The target is a transposase IS200-like domain-containing protein from Aquirufa, possibly a single domain of it, and the binder is a 93-residue minibinder.

Target sequence: MNMSDSLIQIYVHAVWTTKNREPFILPELKDPLCKHIQAELEKMNCQLIIINSMPNRIHCLFSICSTKSISFIIKQIKGSSSRYINLQYSPPNKLEWQIGYAAFSVSKLALNKVYEYIKFQHDIHGFKSMDNK
Starting binder, the first working design: MEFIEFLEKLIGKLSPKMRKLLREFLKDIKIEFDFDPDDPEEFVEIVLDVFEDLVEFFLFLHKDDFSSEEIKDFREQFRIYLERLKKFFKKNR

The predicted pose of the binder on its target:
Amino acid sequence: MNMSDSLIQIYVHAVWTTKNREPFILPELKDPLCKHIQAELEKMNCQLIIINSMPNRIHCLFSICSTKSISFIIKQIKGSSSRYINLQYSPPNKLEWQIGYAAFSVSKLALNKVYEYIKFQHDIHGFKSMDNK
Amino acid sequence: MEFIEFLEKLIGKLSPKMRKLLREFLKDIKIEFDFDPDDPEEFVEIVLDVFEDLVEFFLFLHKDDFSSEEIKDFREQFRIYLERLKKFFKKNR
Repeated sequence: MNMSDSLIQIYVHAVWTTKNREPFILPELKDPLCKHIQAELEKMNCQLIIINSMPNRIHCLFSICSTKSISFIIKQIKGSSSRYINLQYSPPNKLEWQIGYAAFSVSKLALNKVYEYIKFQHDIHGFKSMDNK
Repeated sequence: MEFIEFLEKLIGKLSPKMRKLLREFLKDIKIEFDFDPDDPEEFVEIVLDVFEDLVEFFLFLHKDDFSSEEIKDFREQFRIYLERLKKFFKKNR
């Protein structure tokens, strides 16, 4: 067996939100949350390419070379990440995820565009009024 | 499947080029929701929020395929359709 024989890479852009879109992801929680998601993906033979953690939303792009379904993978990282954050950091408001997610398959040719979209999510997604002083 | 059926009405109001690209985009989407029978309004809000993110991602992917006027028109048609969906789901509570 060679790595090329056992490796099929499928790229997924996944999006999910906190319950009621509450801003439960405090700035100090972003790094541990994202590191935990990366580790959970790696346990399932997936690789995180980029993640953007907004106060109420996660966008991530990852590759899969696993027989597990996308639904299984996303449910696992959502469930594990909320438990981890709540147990380890005991935030003033318990982190809860909203039911559901969106997931998009991403062709290898589209990876750079999706990476860019996730990297600049703030500039693309919404308007916070750019004229704040 | 119901999600796709709601999108079909929006698709019918688009230019042939945008309609084709949107349909190709939607073929690659997997969206999964657990239904909460005790709060169907919350479920509808989540679906609509995901739908907004979906549309913005589509427009980002194809920003070089359409003029700024085509994108503006699509956003306006989408906004109108979203408002109609929101009213429909509120009336069916």

Structures and outcomes alike were computed, read from a model's confidence in each interface, and nothing here was measured.

The first variant carried E5D, G12P, D49I and F57N, and was predicted to bind about as well as the working design, which stayed unchanged. Asp49 and Phe57 lie on the binder's third helix. Asp49 had paired its charge with the target's Arg21; Ile49 rested on Thr17 instead. Phe57 had filled a patch formed by His13, Phe104, Val114 and Tyr117, which Asn57 only grazed. Positions 5 and 12 had no steady contact. New contacts elsewhere, including a Glu45 salt bridge to Arg21, may have offset the losses.

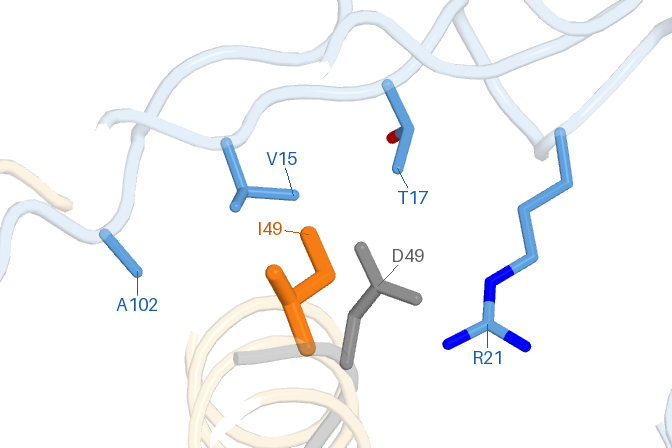
Close-up of D49I, with the old side chain in gray, the new one in orange and target residues Val15, Thr17, Arg21 and Ala102 in blue. These views use one predicted model apiece and draw its polar contacts as dashes; a bond that most other predictions lack is treated as absent in the text.

D28P, E32R and D53G came next, together a poorer predicted binder than the working design, so none was kept. Asp28, at the end of helix 2, had made a backbone hydrogen bond to Ser105. Glu32, on the first strand, had bridged to the target's Lys75 and hydrogen-bonded to Tyr101, while Asp53 on helix 3 had paired with Arg57. The model placed this complex too uncertainly for new contacts to be read. Arg32 would bring positive charge towards Lys75, a likely handicap, but the three swaps can't be separated.

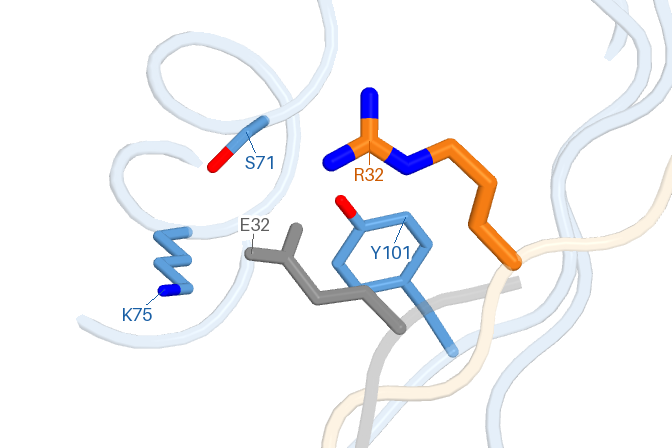
Close-up of E32R, with target residues Ser71, Lys75 and Tyr101.

With D28G, E32D, F60Y and R84A, the prediction was again about level, and the working design stood. Gly28 and Asp32 only brushed Ser105 and Tyr101. On helix 3, Tyr60 kept Phe60's contacts with Lys113, Glu116, Tyr117 and Ile124 and added a hydrogen bond to Glu116. Position 84 had no steady contact before or after. The tyrosine's polar gain may have balanced the weaker strand contacts, though the whole pose also shifted.

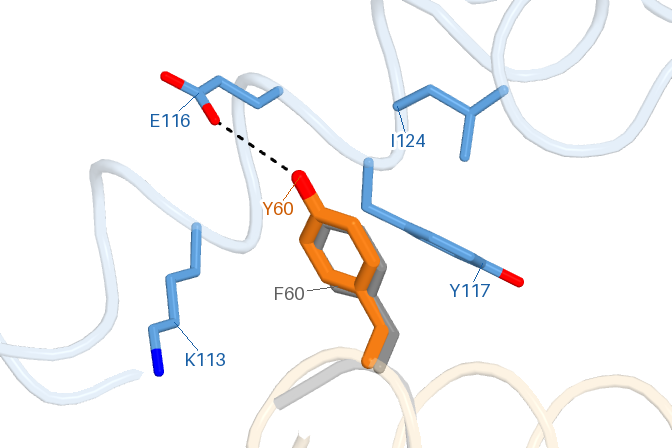
Close-up of F60Y, with target residues Lys113, Glu116, Tyr117 and Ile124.

D38E + L61M was a better predicted binder, and both swaps were carried forward. Residue 61, on helix 3, kept its backbone hydrogen bond to Lys113, and the longer, flexible Met61 reached Val114 as well as Lys113. Glu38, in a loop, had no steady contact, as Asp38 had not. The extra nonpolar contact probably helped, but Glu45 also gained a salt bridge to Arg21, and the pair was never split.

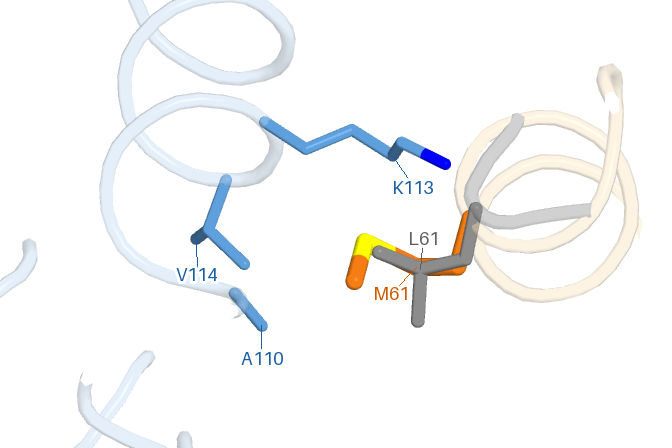
Close-up of L61M, with target residues Ala110, Lys113 and Val114.

E32D + F35G then gave another better predicted binder, and it became the working design. Asp32 gave up Glu32's salt bridge to Lys75 but kept the strand's backbone pairing with Tyr101, the hydrogen bond to it and the packing against it. Gly35, in the loop beyond, grazed Ile99 just as Phe35 had. Nearby, Asp34 gained a salt bridge to Lys78, which may have made up for the one lost at Lys75; which swap brought this about is unknown.

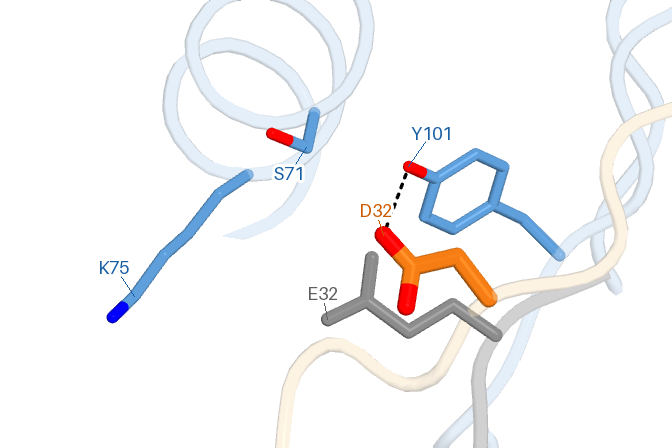
Close-up of E32D, with target residues Ser71, Lys75 and Tyr101.

D36W + M61W made a far poorer predicted binder, and the working design was retained. Asp36 had only skimmed Ile99 from its loop, whereas Met61 had lain against Lys113 and Val114. The new complex was too uncertain to show where either tryptophan went. Trp61 may simply have been too bulky for the place methionine occupied, but Trp36 could share the blame.

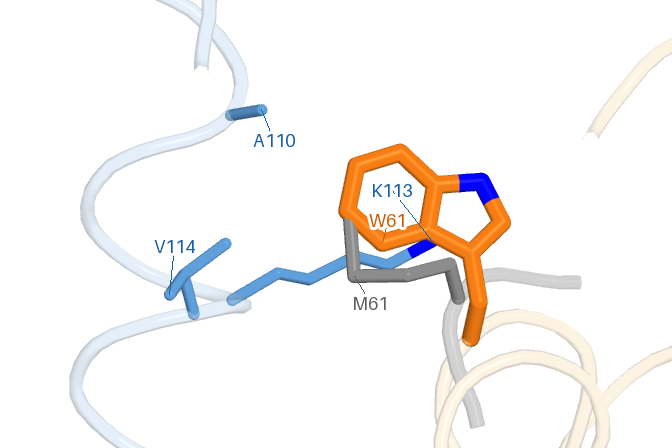
Close-up of M61W, with target residues Ala110, Lys113 and Val114.

The next variant, G35A + M61Q, also proved a poorer predicted binder, and neither swap was adopted. Ala35 made firmer contact with Ile99 than Gly35 had. Gln61 kept the backbone hydrogen bond to Lys113 but lost the side-chain packing on Lys113 and Val114. A polar side chain probably suits that spot less well than methionine. Phe33 also came away from Ile99.

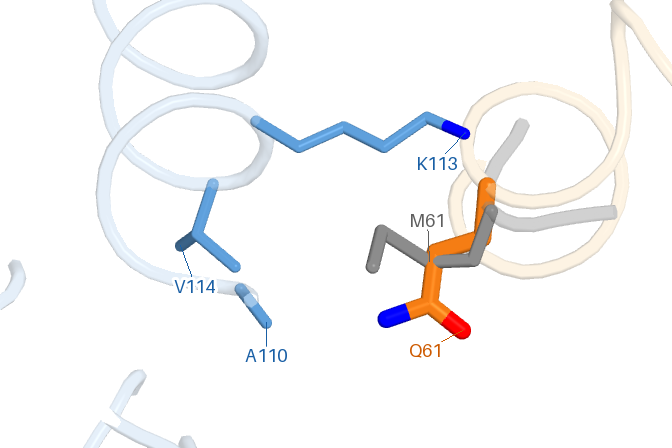
Close-up of M61Q, with target residues Ala110, Lys113 and Val114.

D34N, E42D and F57M together gave a poorer predicted binder, leaving the working design as it was. Asp34, in the loop after the strand, had bridged to Lys78 and hydrogen-bonded to the backbone of Gly100; Asn34 lay against Tyr101 instead. Asp42, on helix 3, gained a hydrogen bond to Gln98. Met57 kept only Tyr117 of the four residues Phe57 had covered. Losing a negative charge beside a lysine and an aromatic ring from a nonpolar patch are both plausible causes.

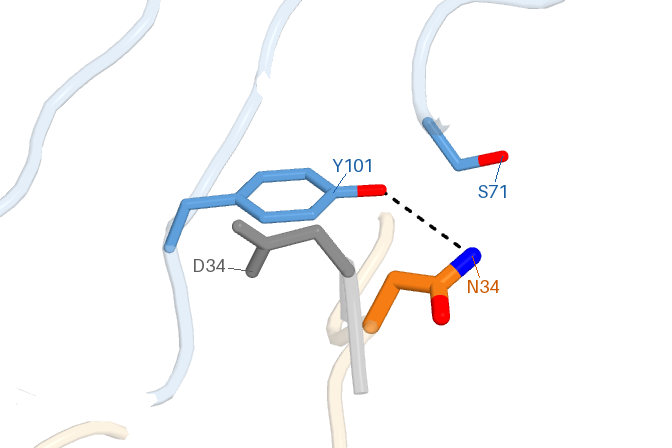
Close-up of D34N, with target residues Ser71 and Tyr101.

K30R, D49N and F60L also lowered the prediction, and all three were dropped. Arg30 preserved the strand's backbone pairing with Ala103. Asn49 still hydrogen-bonded to Arg21, but without the charge needed for a salt bridge. Leu60 touched Lys113 and Tyr117 but no longer Glu116. The lost charge at 49 and the smaller side chain at 60 may each have contributed.

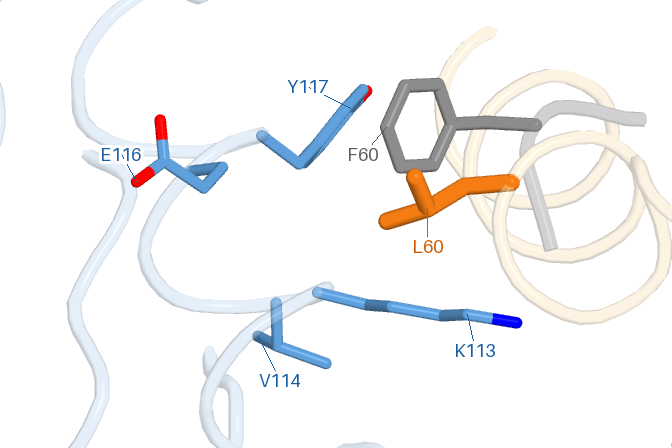
Close-up of F60L, with target residues Lys113, Val114, Glu116 and Tyr117.

I29V, K30Y and I80E together made a better predicted binder and were all carried forward. On the first strand, Val29 stayed against Phe104, as Ile29 had. Tyr30 kept the backbone pairing with Ala103 and added side-chain contact with Tyr101 and Ala103. Position 80, on helix 4, had no steady contact either way. Tyr30's added aromatic surface is the likeliest contributor visible in the contacts, though it was not tested alone.

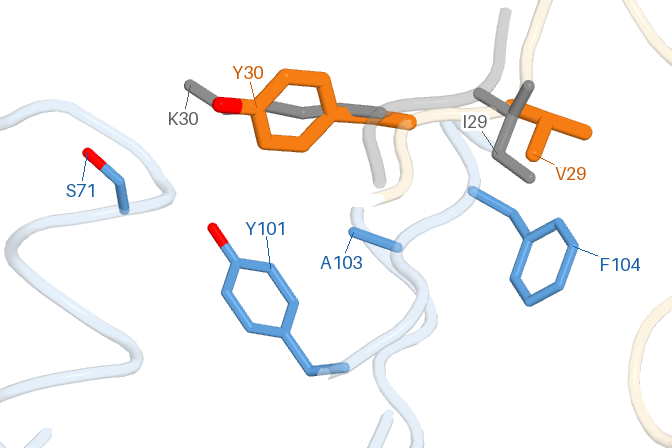
Close-up of K30Y and I29V, with target residues Ser71, Tyr101, Ala103 and Phe104.

F25L, E45H, K63R and K90Y came as a set of four, and the result was a poorer predicted binder; the working design kept its own residues. Phe25, on helix 2, had rested on Phe104, and Leu25 lost that contact. Arg63 also lost Lys63's faint touch on Lys113 and Glu116, while positions 45 and 90 had no steady contact before or after. The missing aromatic contact at 25 is the clearest loss, but the set was not taken apart.

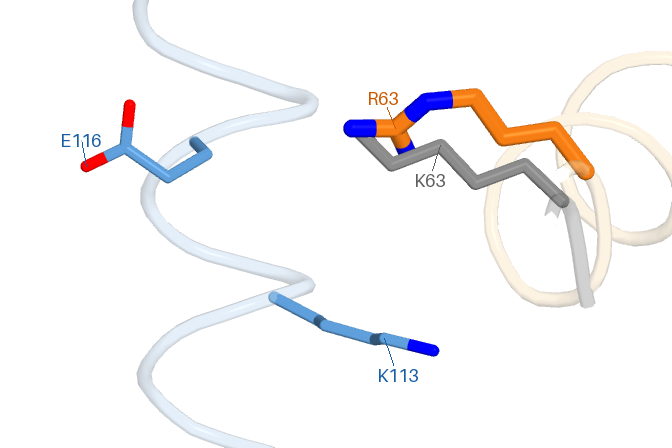
Close-up of K63R, with target residues Lys113 and Glu116.

D49W + L54Y, both on helix 3, turned out a poorer predicted binder, and neither was retained. Trp49 spread over Val15, Trp16, Thr17 and Arg21 but could not keep aspartate's salt bridge to Arg21. Tyr54 stayed on Phe104, as Leu54 had. More surface contact evidently did not suffice here, perhaps because the charge pairing was gone.

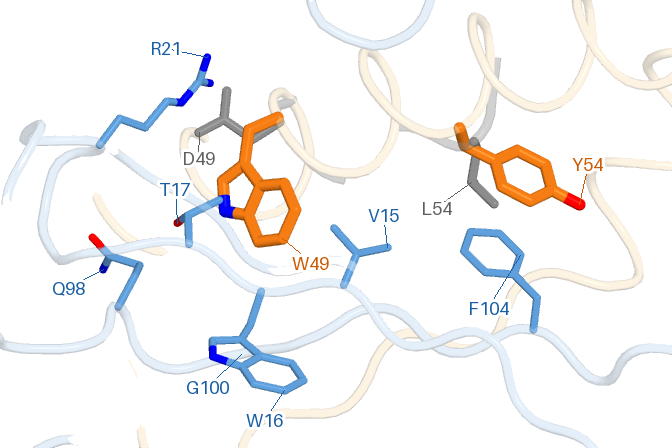
Close-up of D49W and L54Y, with target residues Val15, Trp16, Thr17, Arg21, Gln98, Gly100 and Phe104.

V29P + I46L was a far poorer predicted binder, so the working design stayed put. Pro29 lost Val29's contact with Phe104, and the neighbouring backbone pairing between Asp28 and Ser105 went too. Leu46, on helix 3, moved from Gln98 and Ile99 to Gly100. Proline fits poorly within a paired strand, which probably accounts for much of the drop, though Leu46's share is unknown.

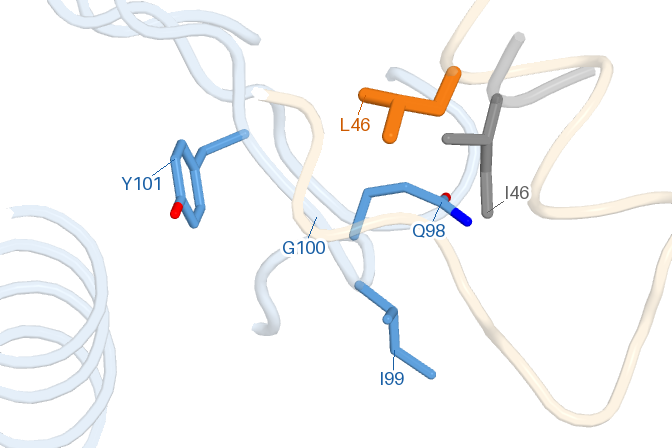
Close-up of I46L, with target residues Gln98, Ile99, Gly100 and Tyr101.

D36E, E42N, F60Y and R75K gave a better predicted binder, and all four joined the working design. Glu36 still just grazed Ile99. Asn42 gave up Glu42's salt bridge to Lys19 and hydrogen bond to Gln98, keeping only a light touch on Asn20. Tyr60 held on to Lys113, Tyr117 and Ile124 but not Glu116. Binder residue 75, on helix 4, had no steady contact. Phe33 gained packing on Gly100, yet these contacts do not really explain the improvement.

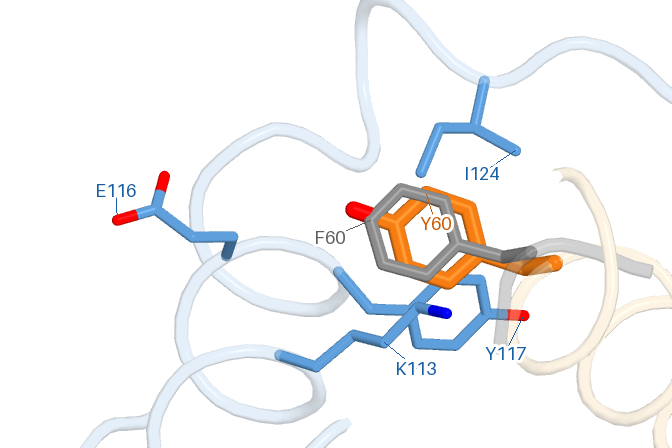
Close-up of F60Y, with target residues Lys113, Glu116, Tyr117 and Ile124.

L54V + F78L left the prediction about where it was, and the working design was not changed. Val54 sat more firmly against Phe104 than Leu54, which had only skimmed it. Position 78, on helix 4, had no steady contact. Both 54 side chains are nonpolar, which may be why the exchange mattered little.

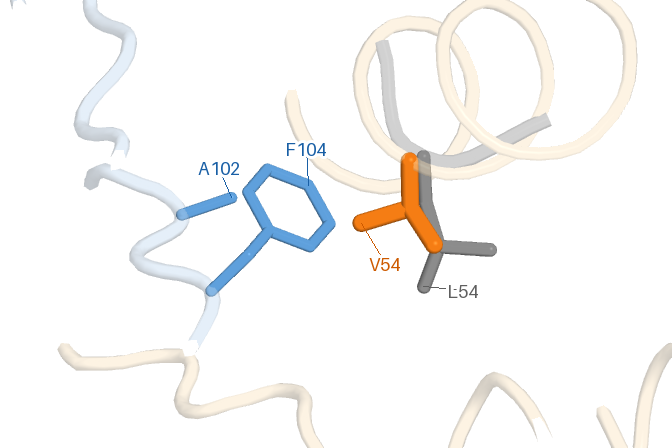
Close-up of L54V, with target residues Ala102 and Phe104.

F25Y, I46F, L59I and Y60F produced a far poorer predicted binder, and none was taken up. Tyr25 lost Phe25's contact with Phe104. Phe46 left Gln98 and Ile99 for Trp16, Thr17, Gly100 and Tyr101, and Phe57 came off Phe104. Phe60 regained Glu116 but lost Lys113; position 59 had no steady contact. Weakened packing around Phe104 is a reasonable suspect, with no single swap isolated.

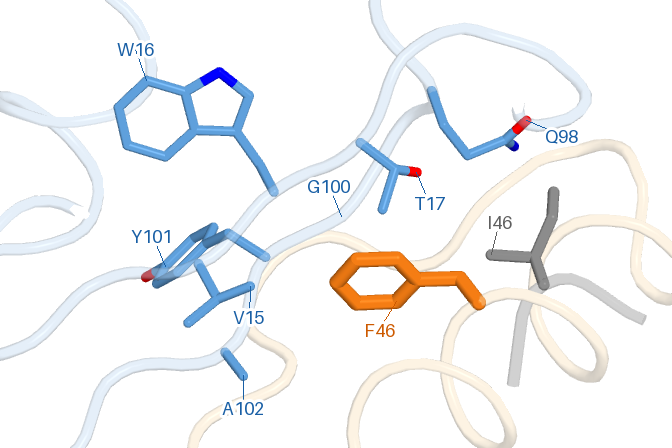
Close-up of I46F, with target residues Val15, Trp16, Thr17, Gln98, Gly100, Tyr101 and Ala102.

F33L + K75R was a poorer predicted binder, and the working design was left intact. Phe33, in the loop after the strand, had lain against Gly100, which Leu33 only grazed. Arg75, on helix 4, picked up Phe127. The smaller, non-aromatic side chain at 33 may have cost more than that new contact returned.

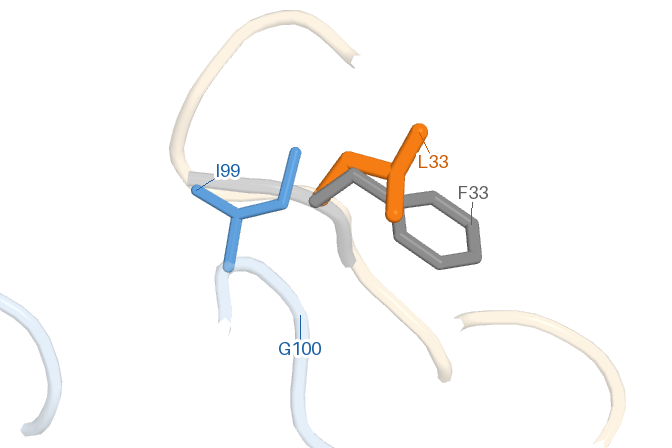
Close-up of F33L, with target residues Ile99 and Gly100.

The best design overall was therefore the one that included D36E, E42N, F60Y and R75K on top of the earlier accepted swaps, and it was predicted to be a far better binder than the start.

Final binder: MEFIEFLEKLIGKLSPKMRKLLREFLKDVYIDFDGEPEDPENFVEIVLDVFEDLVEFFLYMHKDDFSSEEIKDFKEQFREYLERLKKFFKKNR

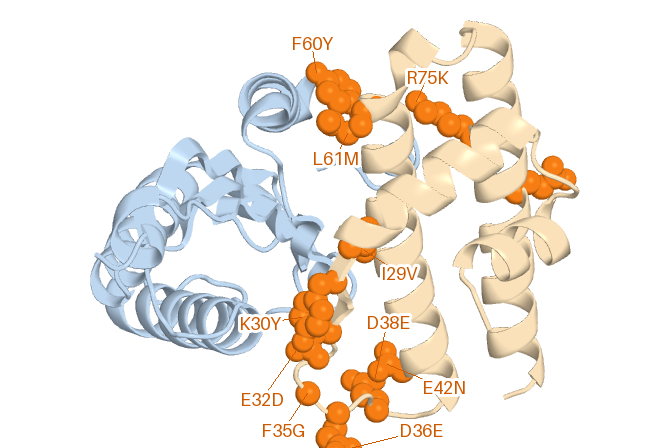
The whole final complex, with the target in pale blue, the binder in pale orange and the side chains that differ from the start as orange spheres.

The predictions favor a binder that pairs its first strand with the target's edge at Tyr101, Ala103 and Ser105. Valine at 29, tyrosine at 30 and aspartate at 32 all came in with improved variants, whereas proline at 28 or 29 appeared only in poorer ones.

Around Phe104, they favor nonpolar side chains: phenylalanine at 25, valine at 29 and phenylalanine at 57. Leucine and tyrosine at 25 both lost the contact in poorer variants. Position 57 is less certain, since asparagine came with no clear change and methionine with a decline. Further along helix 3, methionine at 61 looks better suited to Lys113 and Val114 than glutamine or tryptophan. Tyrosine at 60 was level in one set and better in another, while leucine accompanied a decline.

The target's basic residues call for acidic partners: Asp34 for Lys78, Glu38 for Lys19, Asp49 and Glu52 for Arg21, and Asp53 for Arg57. Asparagine and tryptophan at 49 went with poorer predictions, though isoleucine, in the original background, did not. In the loop and on helix 3, Phe33 and Ile46 suit the stretch from Gln98 to Gly100.

What to avoid, then, is proline in the pairing strand, lost charge opposite lysine or arginine, and polar or very bulky side chains at 61. Most swaps were tried in company, so these are leanings rather than rules.